Student: Which surface of the target, the phosphocarrier protein HPr from Chlamydiota, does this nanobody cover?
The target is: MKIVKKVKVKNKFGLHIRPAAAIAKILQSKKSSVFFTYKNDTVNARSVMGILSLVIKKNSIISVSVEGVDAEITMKEVTEVLNKCFEEE
The starting nanobody is: DVQLVESGGGLVQAGGSLRVSCAASGREYVIIVSGWFRQAPGKEREFVAAINIKRGITYYADSVKGRFTISRDSAKNTVYLQMNSLKPEDTAVYYCAALFRRKRVQDSTGEGTEYWGQGTQVTVSS

Co-folded model of the target and the binder:
């Protein structure tokens, strides 16, 4: 199953180290492949350094691609992180 | 293919300083992001610092902010971590990591490849 969704990043300081680490941790227990695309760059969401390479600011819209047997729950949990406000950045 | 070589680790007294370096080799690749992680005995590997090469943006873990500085020498394809005001809690194996992308711009794949060094030991004595 493959799901592609455009998601607005609501993290207070964008996709910085704290939300990037949270996403990578969630994906440790997931089987689906997850990719973020922003401004013609695509990265593996399991890679903190990959996510940081995108330099995504608050309110940016990114494409999230999830493919695998657990794609629905994976997309839900990743989207929840992107909707959180991380204040400590 | 691609190799990352750390150097500069060692033994230092608390309050002292060390500079570790990460030299990258590979003719067909461009470094996008480079950084440092560390792992103390019995603990999980943790993020220390990173630099987005293209944008010049730096990131630091809270535990090292204000004490460590990551920097880059583009002429030598080398990333440095200057570690000041070292504490015994900083004792760990420090790993260099980098995200590489092929030099040709082929946005259809978009993916980079992540490589890790072998690690360098940093020991801070009290």
């Amino acid at each position: 199953m493959k799901i592609v969704k455009k998601v607005k990043v609501k993290n207070k300081f964008g996709l910085h180290i704290r939300p990037a680490a949270a996403i990578a941790k969630i994906l440790q227990s997931k089987k689906s492949s997850v990719f973020f695309t922003y401004k013609n760059d695509t990265v593996n969401a399991r890679s903190v350094m990959g996510i940081l390479s995108l330099v995504i600011k608050k309110n940016s819209i990114i494409s999230v691609s999830v493919e695998g047997v657990d794609a629905e729950i994976t997309m839900k949990e990743v989207t929840e992180v992107l909707n959180k406000c991380f204040e400590e950045e | 293919d691609v190799q990352l070589v750390e150097s500069g680790g060692g033994l230092v007294q608390a309050g002292g300083s060390l500079r570790v370096s990460c030299a990258a080799s590979g003719r067909e690749y461009v470094i996008i992001v480079s950084g440092w992680f560390r792992q103390a005995p019995g603990k999980e590997r943790e993020f220390v610092a990173a630099i987005n090469i293209k944008r010049g943006i730096t990131y630091y873990a809270d535990s090292v902010k204000g004490r460590f500085t990551i920097s880059r020498d583009s002429a030598k394809n080398t990333v440095y971590l200057q570690m000041n005001s070292l504490k015994p809690e900083d004792t760990a194996v420090y790993y260099c990591a980098a995200l590489f992308r092929r030099k040709r711009v082929q946005d259809s794949t978009g993916e980079g490849t992540e490589y890790w060094g072998q690690g360098t030991q940093v020991t801070v004595s009290s």

Tutor: It covers the target's helical stretch from Val48 to Ser53, with Ser47 and Val55 alongside. Ile17 and Arg18 lie on a neighboring helix, and Phe35, Thr42 and Val43 on strands. Numbering is sequential along each chain, rather than by an antibody scheme. All structures and changes in binding here are computed, not measured.

Student: The first round swaps the binder's Tyr59Ala + Gly110Thr. Tyr59 in CDR2 rests against target Leu52, and Gly110 in CDR3 grazes target Thr42. What happens?

Tutor: Predicted binding is weaker, with no reliable pose. Losing the ring may cost hydrophobic contact, but either swap could be responsible.

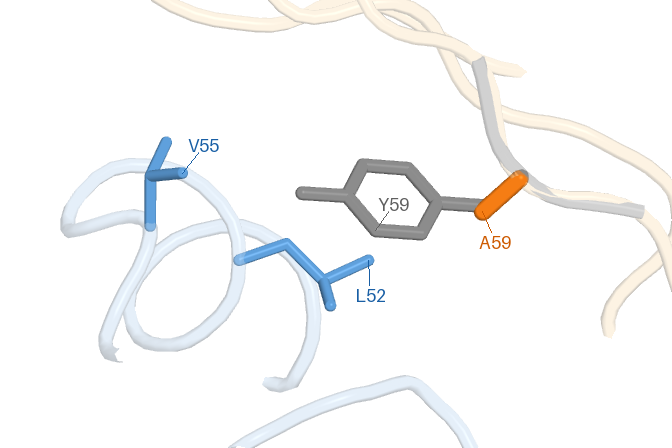
Tyr59Ala near target Leu52 and Val55, overlaid on the earlier pose, with the old side chain gray, the new one orange and target residues blue. Throughout, dashed lines are the polar contacts of just the one model drawn; some don't hold up in repeat predictions, and the text doesn't count them.

Student: What about Gly35Arg + Ile57His? Gly35 in CDR1 brushes target Met49, and Ile57 in CDR2 brushes target Val55.

Tutor: The variant is far less likely to bind, by the model, and its placement is uncertain. Arginine may crowd Met49 and bury a charge, though histidine could contribute too.

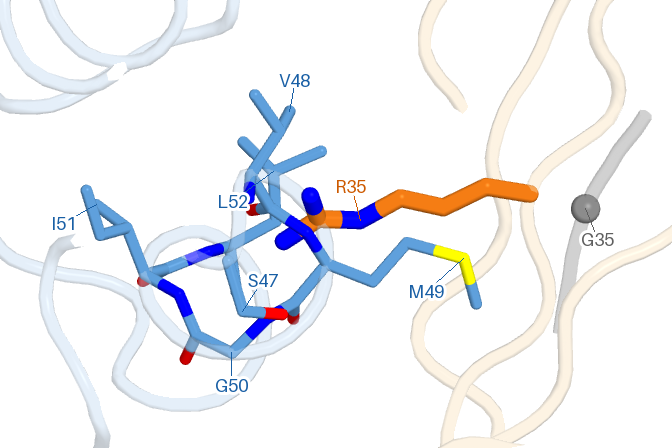
Gly35Arg overlaid on the earlier pose, near target residues Ser47 through Leu52.

Student: In CDR3, Arg101 skims target Asp41 and Thr42, while Glu111 lies against target Phe35. How does Arg101Asn + Glu111Leu fare?

Tutor: Predicted binding is about the same. Asn101 has no lasting contact, and Leu111 lies on target Thr42 and Val43 instead of Phe35, perhaps an even trade.

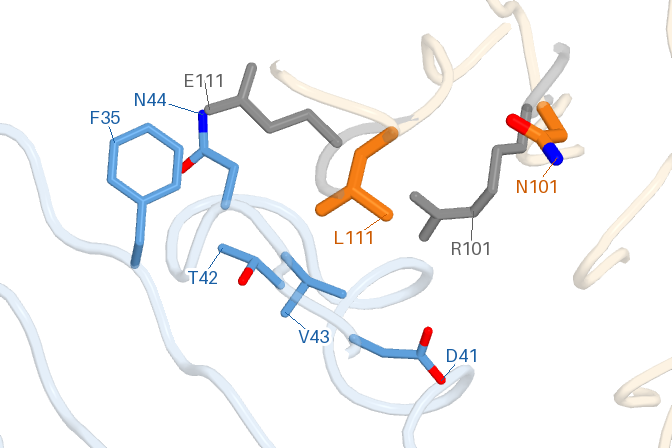
Arg101Asn + Glu111Leu beside target Phe35, Asp41, Thr42 and Val43.

Student: And Tyr59Phe + Asp107Glu? Tyr59 meets target Leu52, and Asp107 in CDR3 has no regular partner.

Tutor: The calculation is indifferent. Phe59 keeps Leu52 and also meets target His16, while Glu107 stays unengaged. Both swaps largely preserve the original chemistry.

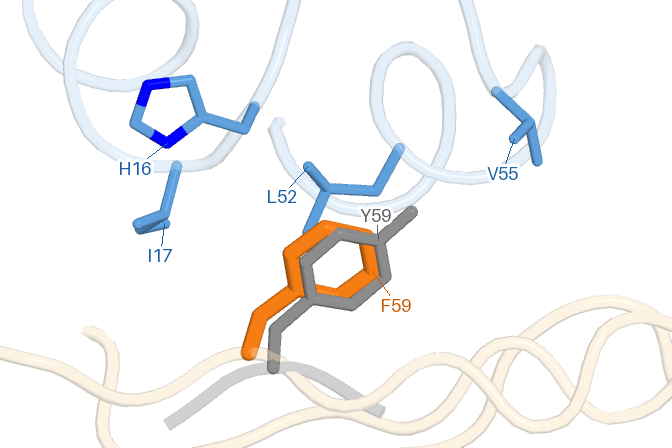
Tyr59Phe with target His16, Ile17, Leu52 and Val55.

Student: The binder's Asn52, in CDR2, hydrogen-bonds to the backbone of target Leu52. What does Asn52Ser do?

Tutor: It is predicted to diminish binding, and no dependable pose emerges. Serine may be too short to keep that bond and too small to compensate by packing.

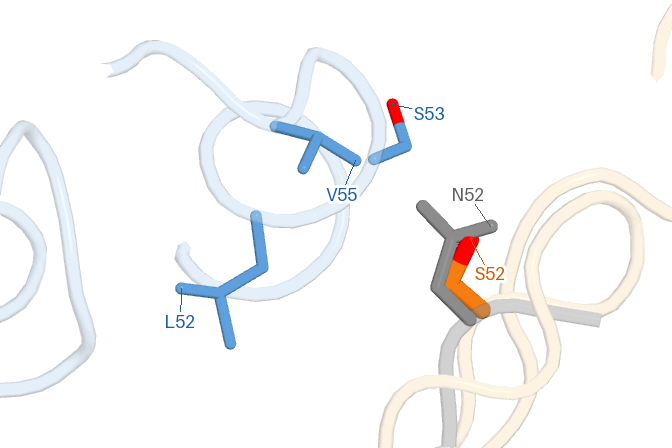
Asn52Ser near target Leu52, Ser53 and Val55.

Student: What if that same hydrogen-bonding residue changes by Asn52Arg?

Tutor: Predicted binding hardly moves. Arginine bonds to the backbone of target Ser53 and leans on target Val55, plausibly replacing what is lost. Elsewhere, binder Asp62 comes near target Glu89, a like charge.

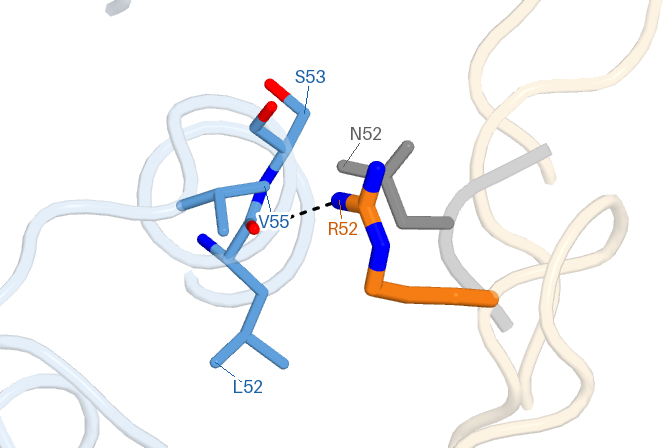
Asn52Arg near target Leu52, Ser53 and Val55.

Student: Next comes Ser34Ala + Asp107Lys. Ser34 in CDR1 just reaches target Met49, and Asp107 holds nothing steadily.

Tutor: The pair is computed to be neutral. Ala34 still grazes Met49, Lys107 brushes target Asn40, and binder Ala97 loses its packing on Met49. Position 107 seems too peripheral for charge to matter much.

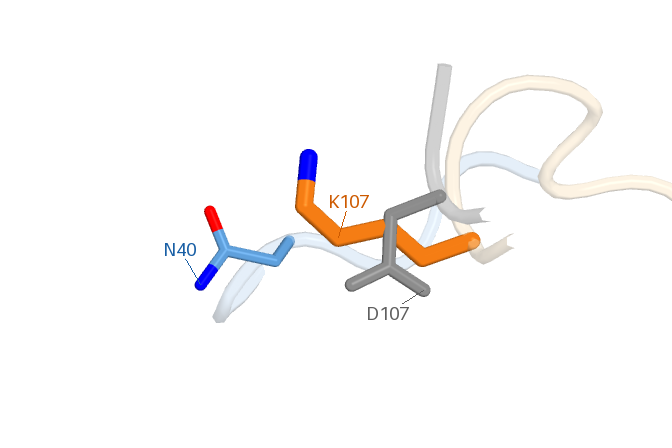
Asp107Lys beside target Asn40.

Student: How about Tyr59Phe alone, at the ring resting on target Leu52?

Tutor: Predicted binding is essentially unchanged. Phenylalanine keeps that contact, so the hydroxyl appears dispensable.

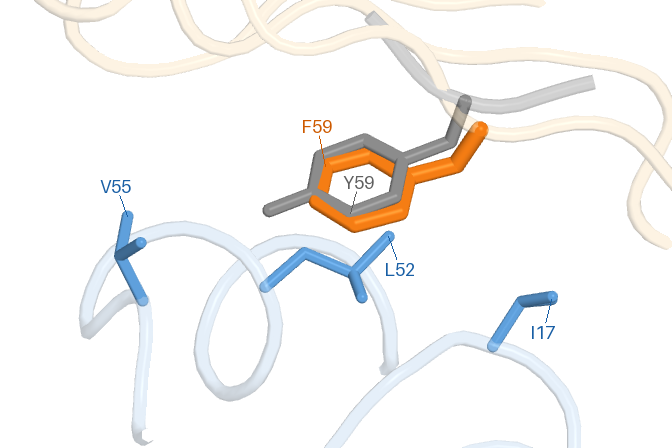
Tyr59Phe with target Ile17, Leu52 and Val55.

Student: Ala50 in CDR2 lightly touches target Leu52, and Ala98 in CDR3 lightly touches target Met49. What comes of Ala50Val + Ala98Leu?

Tutor: The calculation disfavors it and settles on no trustworthy pose. One or both sites may lack room for a larger side chain, even a hydrophobic one.

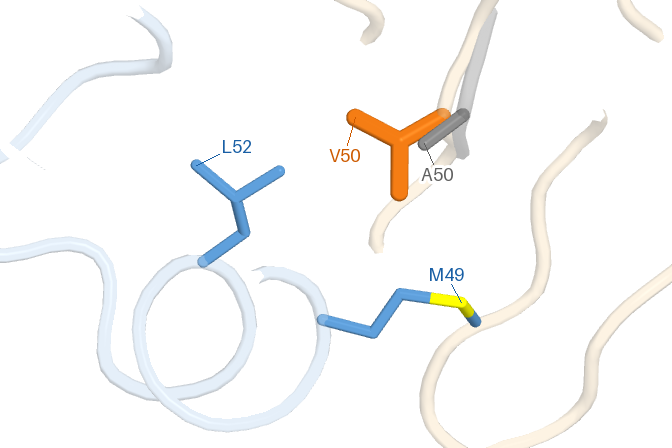
Ala50Val overlaid on the earlier pose, near target Met49 and Leu52.

Student: And Asn52Leu, at the binder residue bonded to the backbone of target Leu52?

Tutor: Predicted binding is stronger, making this the best design so far. The leucine packs against target Ser53, and binder Phe47, in the framework, now meets target Leu52. Considering serine and arginine too, I infer that a side chain with enough reach can replace the original hydrogen bond, and that nonpolar packing suits this spot.

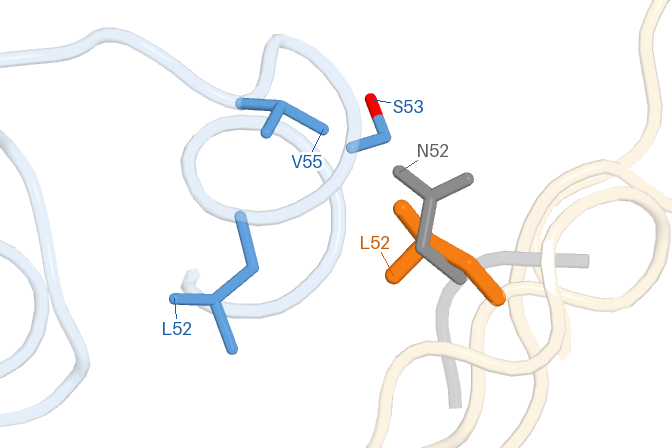
Asn52Leu near target Leu52, Ser53 and Val55.

Student: With that leucine in place, Ile57 rests on target Val55, and Ala97 in CDR3 on target Met49. What of Ile57Trp + Ala97Trp?

Tutor: It is computed to be strongly unfavorable, without a credible pose. The bulky rings may keep the surfaces apart, though I cannot separate their effects.

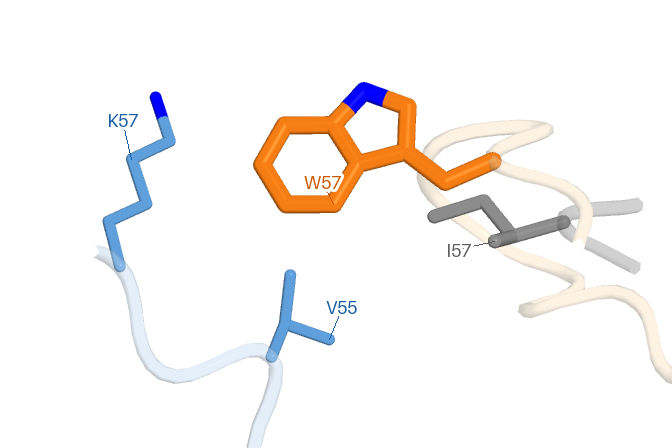
Ile57Trp near target Val55 and Lys57.

Student: Arg55 in CDR2 also leans on target Val55. Does Arg55Lys matter?

Tutor: The model finds it about equally likely to bind. Lysine keeps no consistent contact, suggesting that this touch contributes little.

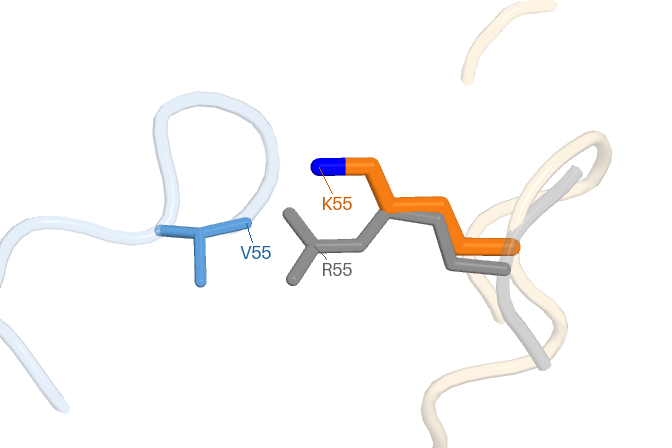
Arg55Lys beside target Val55.

Student: Now take Glu111Ile + Gly112Pro in CDR3. Glu111 lies against target Phe35, and Gly112 has no stable partner.

Tutor: The pair is predicted to boost binding greatly, and joins the best design so far. Ile111 packs against target Phe35 and Thr42, while Pro112 skims target Thr42 and Val43. Isoleucine probably suits the aromatic ring better than a charged group does, and proline may stiffen the loop. Neither earns the credit alone.

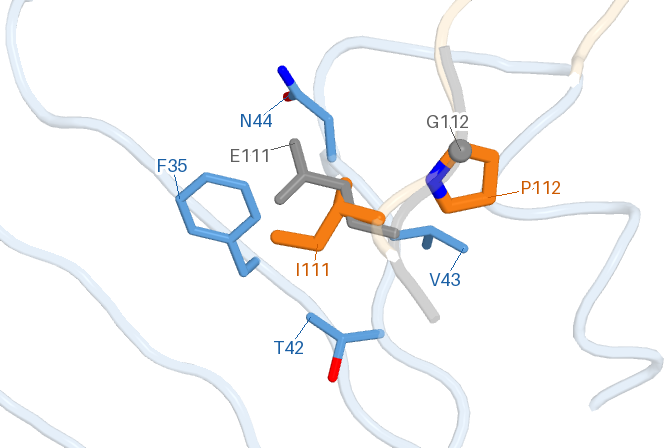
Glu111Ile + Gly112Pro with target Phe35, Thr42, Val43 and Asn44.

Student: Binder Asp107 still has no regular partner. What does Asp107Thr bring?

Tutor: Predicted binding stays level. Threonine is equally unengaged, although binder Ile111 now also meets target Val43. Position 107 again looks tolerant.

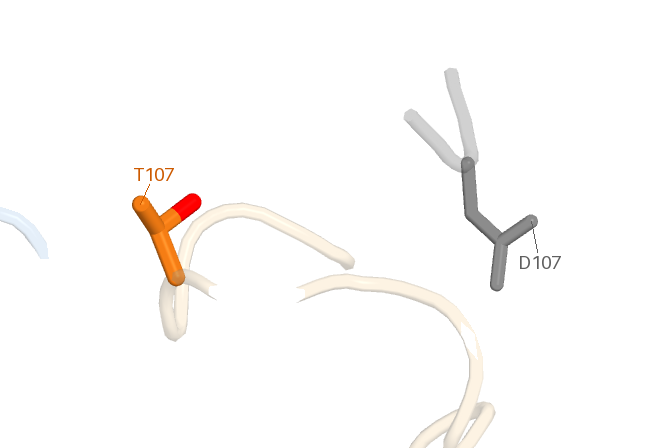
Asp107Thr, with the old binder overlaid on the new pose and no target residue close enough to draw.

Student: Val33 in CDR1 sits against target Met49 and Ser53, and binder Leu52 against that same serine. How about Val33Leu + Leu52Ile?

Tutor: The calculation has no clear preference. Leu33 adds contact with target Leu52, and Ile52 keeps Ser53. Similar hydrophobic side chains seem to serve about equally here.

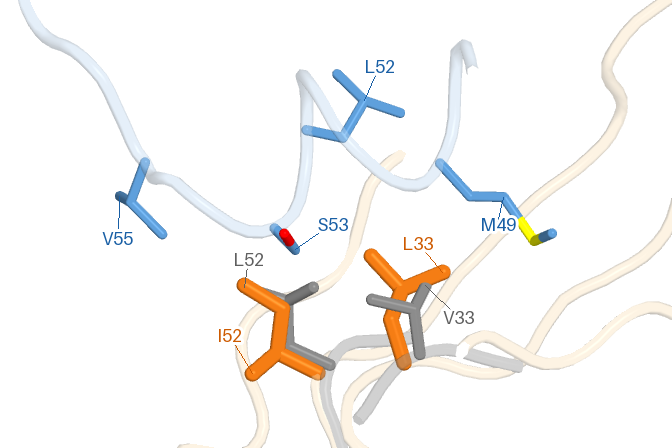
Val33Leu + Leu52Ile with target Met49, Leu52, Ser53 and Val55.

Student: Glu114 in CDR3 hydrogen-bonds to target Ser47 and rests on target Met49. What happens with Glu114Asp?

Tutor: It is computed to make little difference. Aspartate keeps both contacts, so the shorter acid apparently reaches far enough. Binder Ile111 also picks up target Val43.

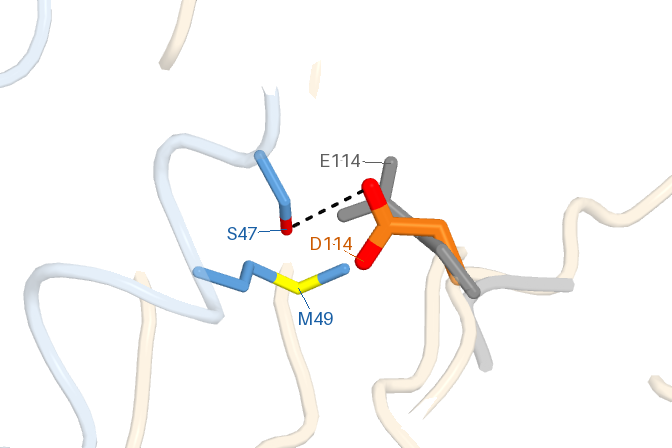
Glu114Asp with target Ser47 and Met49.

Student: And Phe100Ala + Glu114Asp? Phe100 in CDR3 has no persistent target contact, while Glu114 engages target Ser47 and Met49.

Tutor: This is favored by the calculation and becomes the best design so far. Ala100 remains unengaged, Asp114 keeps its contacts, and binder Arg101 loses a salt bridge to target Asp41. Since Glu114Asp alone is neutral, the gain points to Phe100Ala, alone or in combination. The contacts do not explain it.

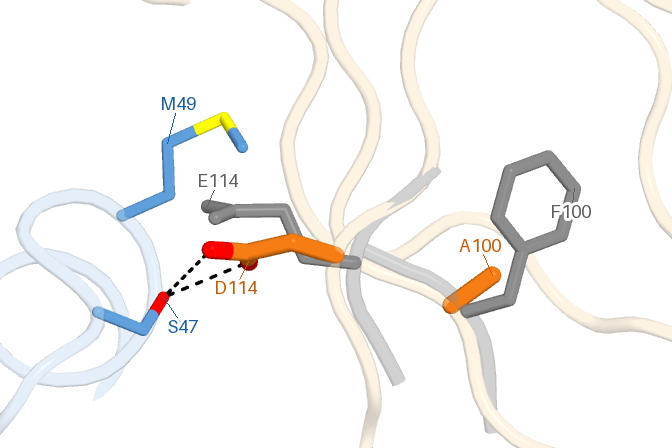
Phe100Ala + Glu114Asp, shown with target Ser47 and Met49.

Student: Binder Pro112 only skims target Thr42 and Val43. What does Pro112Ile do?

Tutor: Predicted binding is much weaker. Ile112 grazes only Thr42, binder Ile111 loses target Phe35, and binder Asp114 loses its packing on target Met49. Proline probably shapes the loop so that its neighbors meet the target.

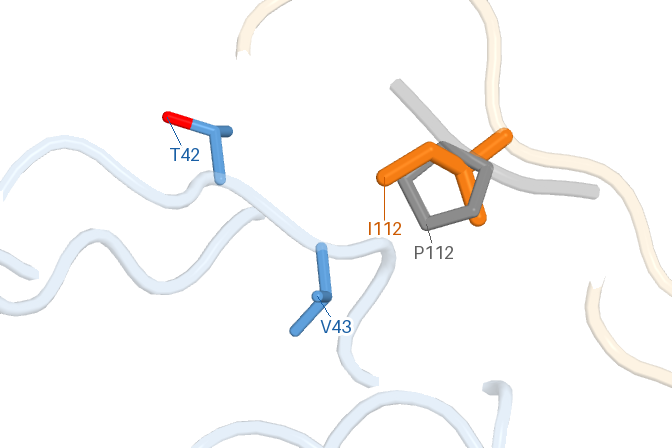
Pro112Ile near target Thr42 and Val43.

Student: What about Val33Met + Leu99Arg? Val33 meets target Met49 and Ser53, and Leu99 in CDR3 covers target Met49 and Gly50.

Tutor: The variant is less likely to bind, by the model. Both positions keep their contacts, and Met33 adds target Leu52. However, binder Ile57 loses target Val55, and binder Ile111 loses target Phe35 and Thr42. A charge on this nonpolar patch may shift the binder, but so might the longer methionine.

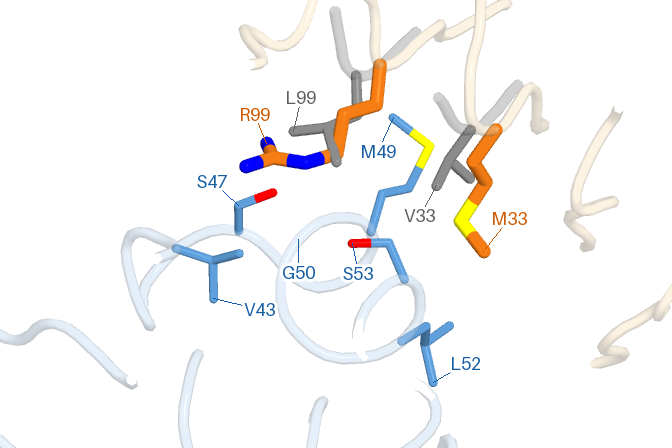
Val33Met + Leu99Arg near target Ser47, Met49, Gly50, Leu52 and Ser53.

Student: Which design comes out best overall?

Tutor: The one carrying Asn52Leu + Phe100Ala + Glu111Ile + Gly112Pro + Glu114Asp. Its predicted binding is far stronger than the starting design's, and the modelled interface is confident.
Its sequence is: DVQLVESGGGLVQAGGSLRVSCAASGREYVIIVSGWFRQAPGKEREFVAAILIKRGITYYADSVKGRFTISRDSAKNTVYLQMNSLKPEDTAVYYCAALARRKRVQDSTGIPTDYWGQGTQVTVSS

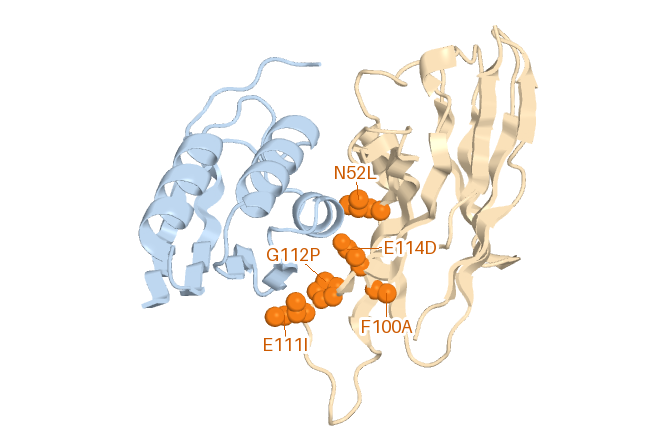
The whole final complex, with the target pale blue, the binder pale orange and side chains that differ from the start as orange spheres.

Student: So what does this target want from a binder?

Tutor: The predictions favor a close, largely hydrophobic fit around target Met49, supplied by binder Val33, Phe37, Ala97 and Leu99. Target Ile17 and Leu52 lie under binder Phe47 and Tyr59, with phenylalanine also serving at 59. At binder position 52, they favor leucine or a similar side chain against target Ser53, while binder Ile57 covers target Val55.

In CDR3, they favor Ile111 on target Phe35 and Thr42, Pro112 beside it, and alanine at 100 in the company of Asp114. Either acid at 114 bonds to target Ser47. The framework's Glu44 and Asp62 form salt bridges with target Lys25 and Arg18, though no swap tests them. Binder position 107 is permissive.

The predictions argue against serine at binder position 52 and isoleucine in place of Pro112. With less certainty, because those swaps come in pairs, they also discourage removing the ring at 59, enlarging the small residues at 35, 50, 97 and 98, and placing arginine against target Met49.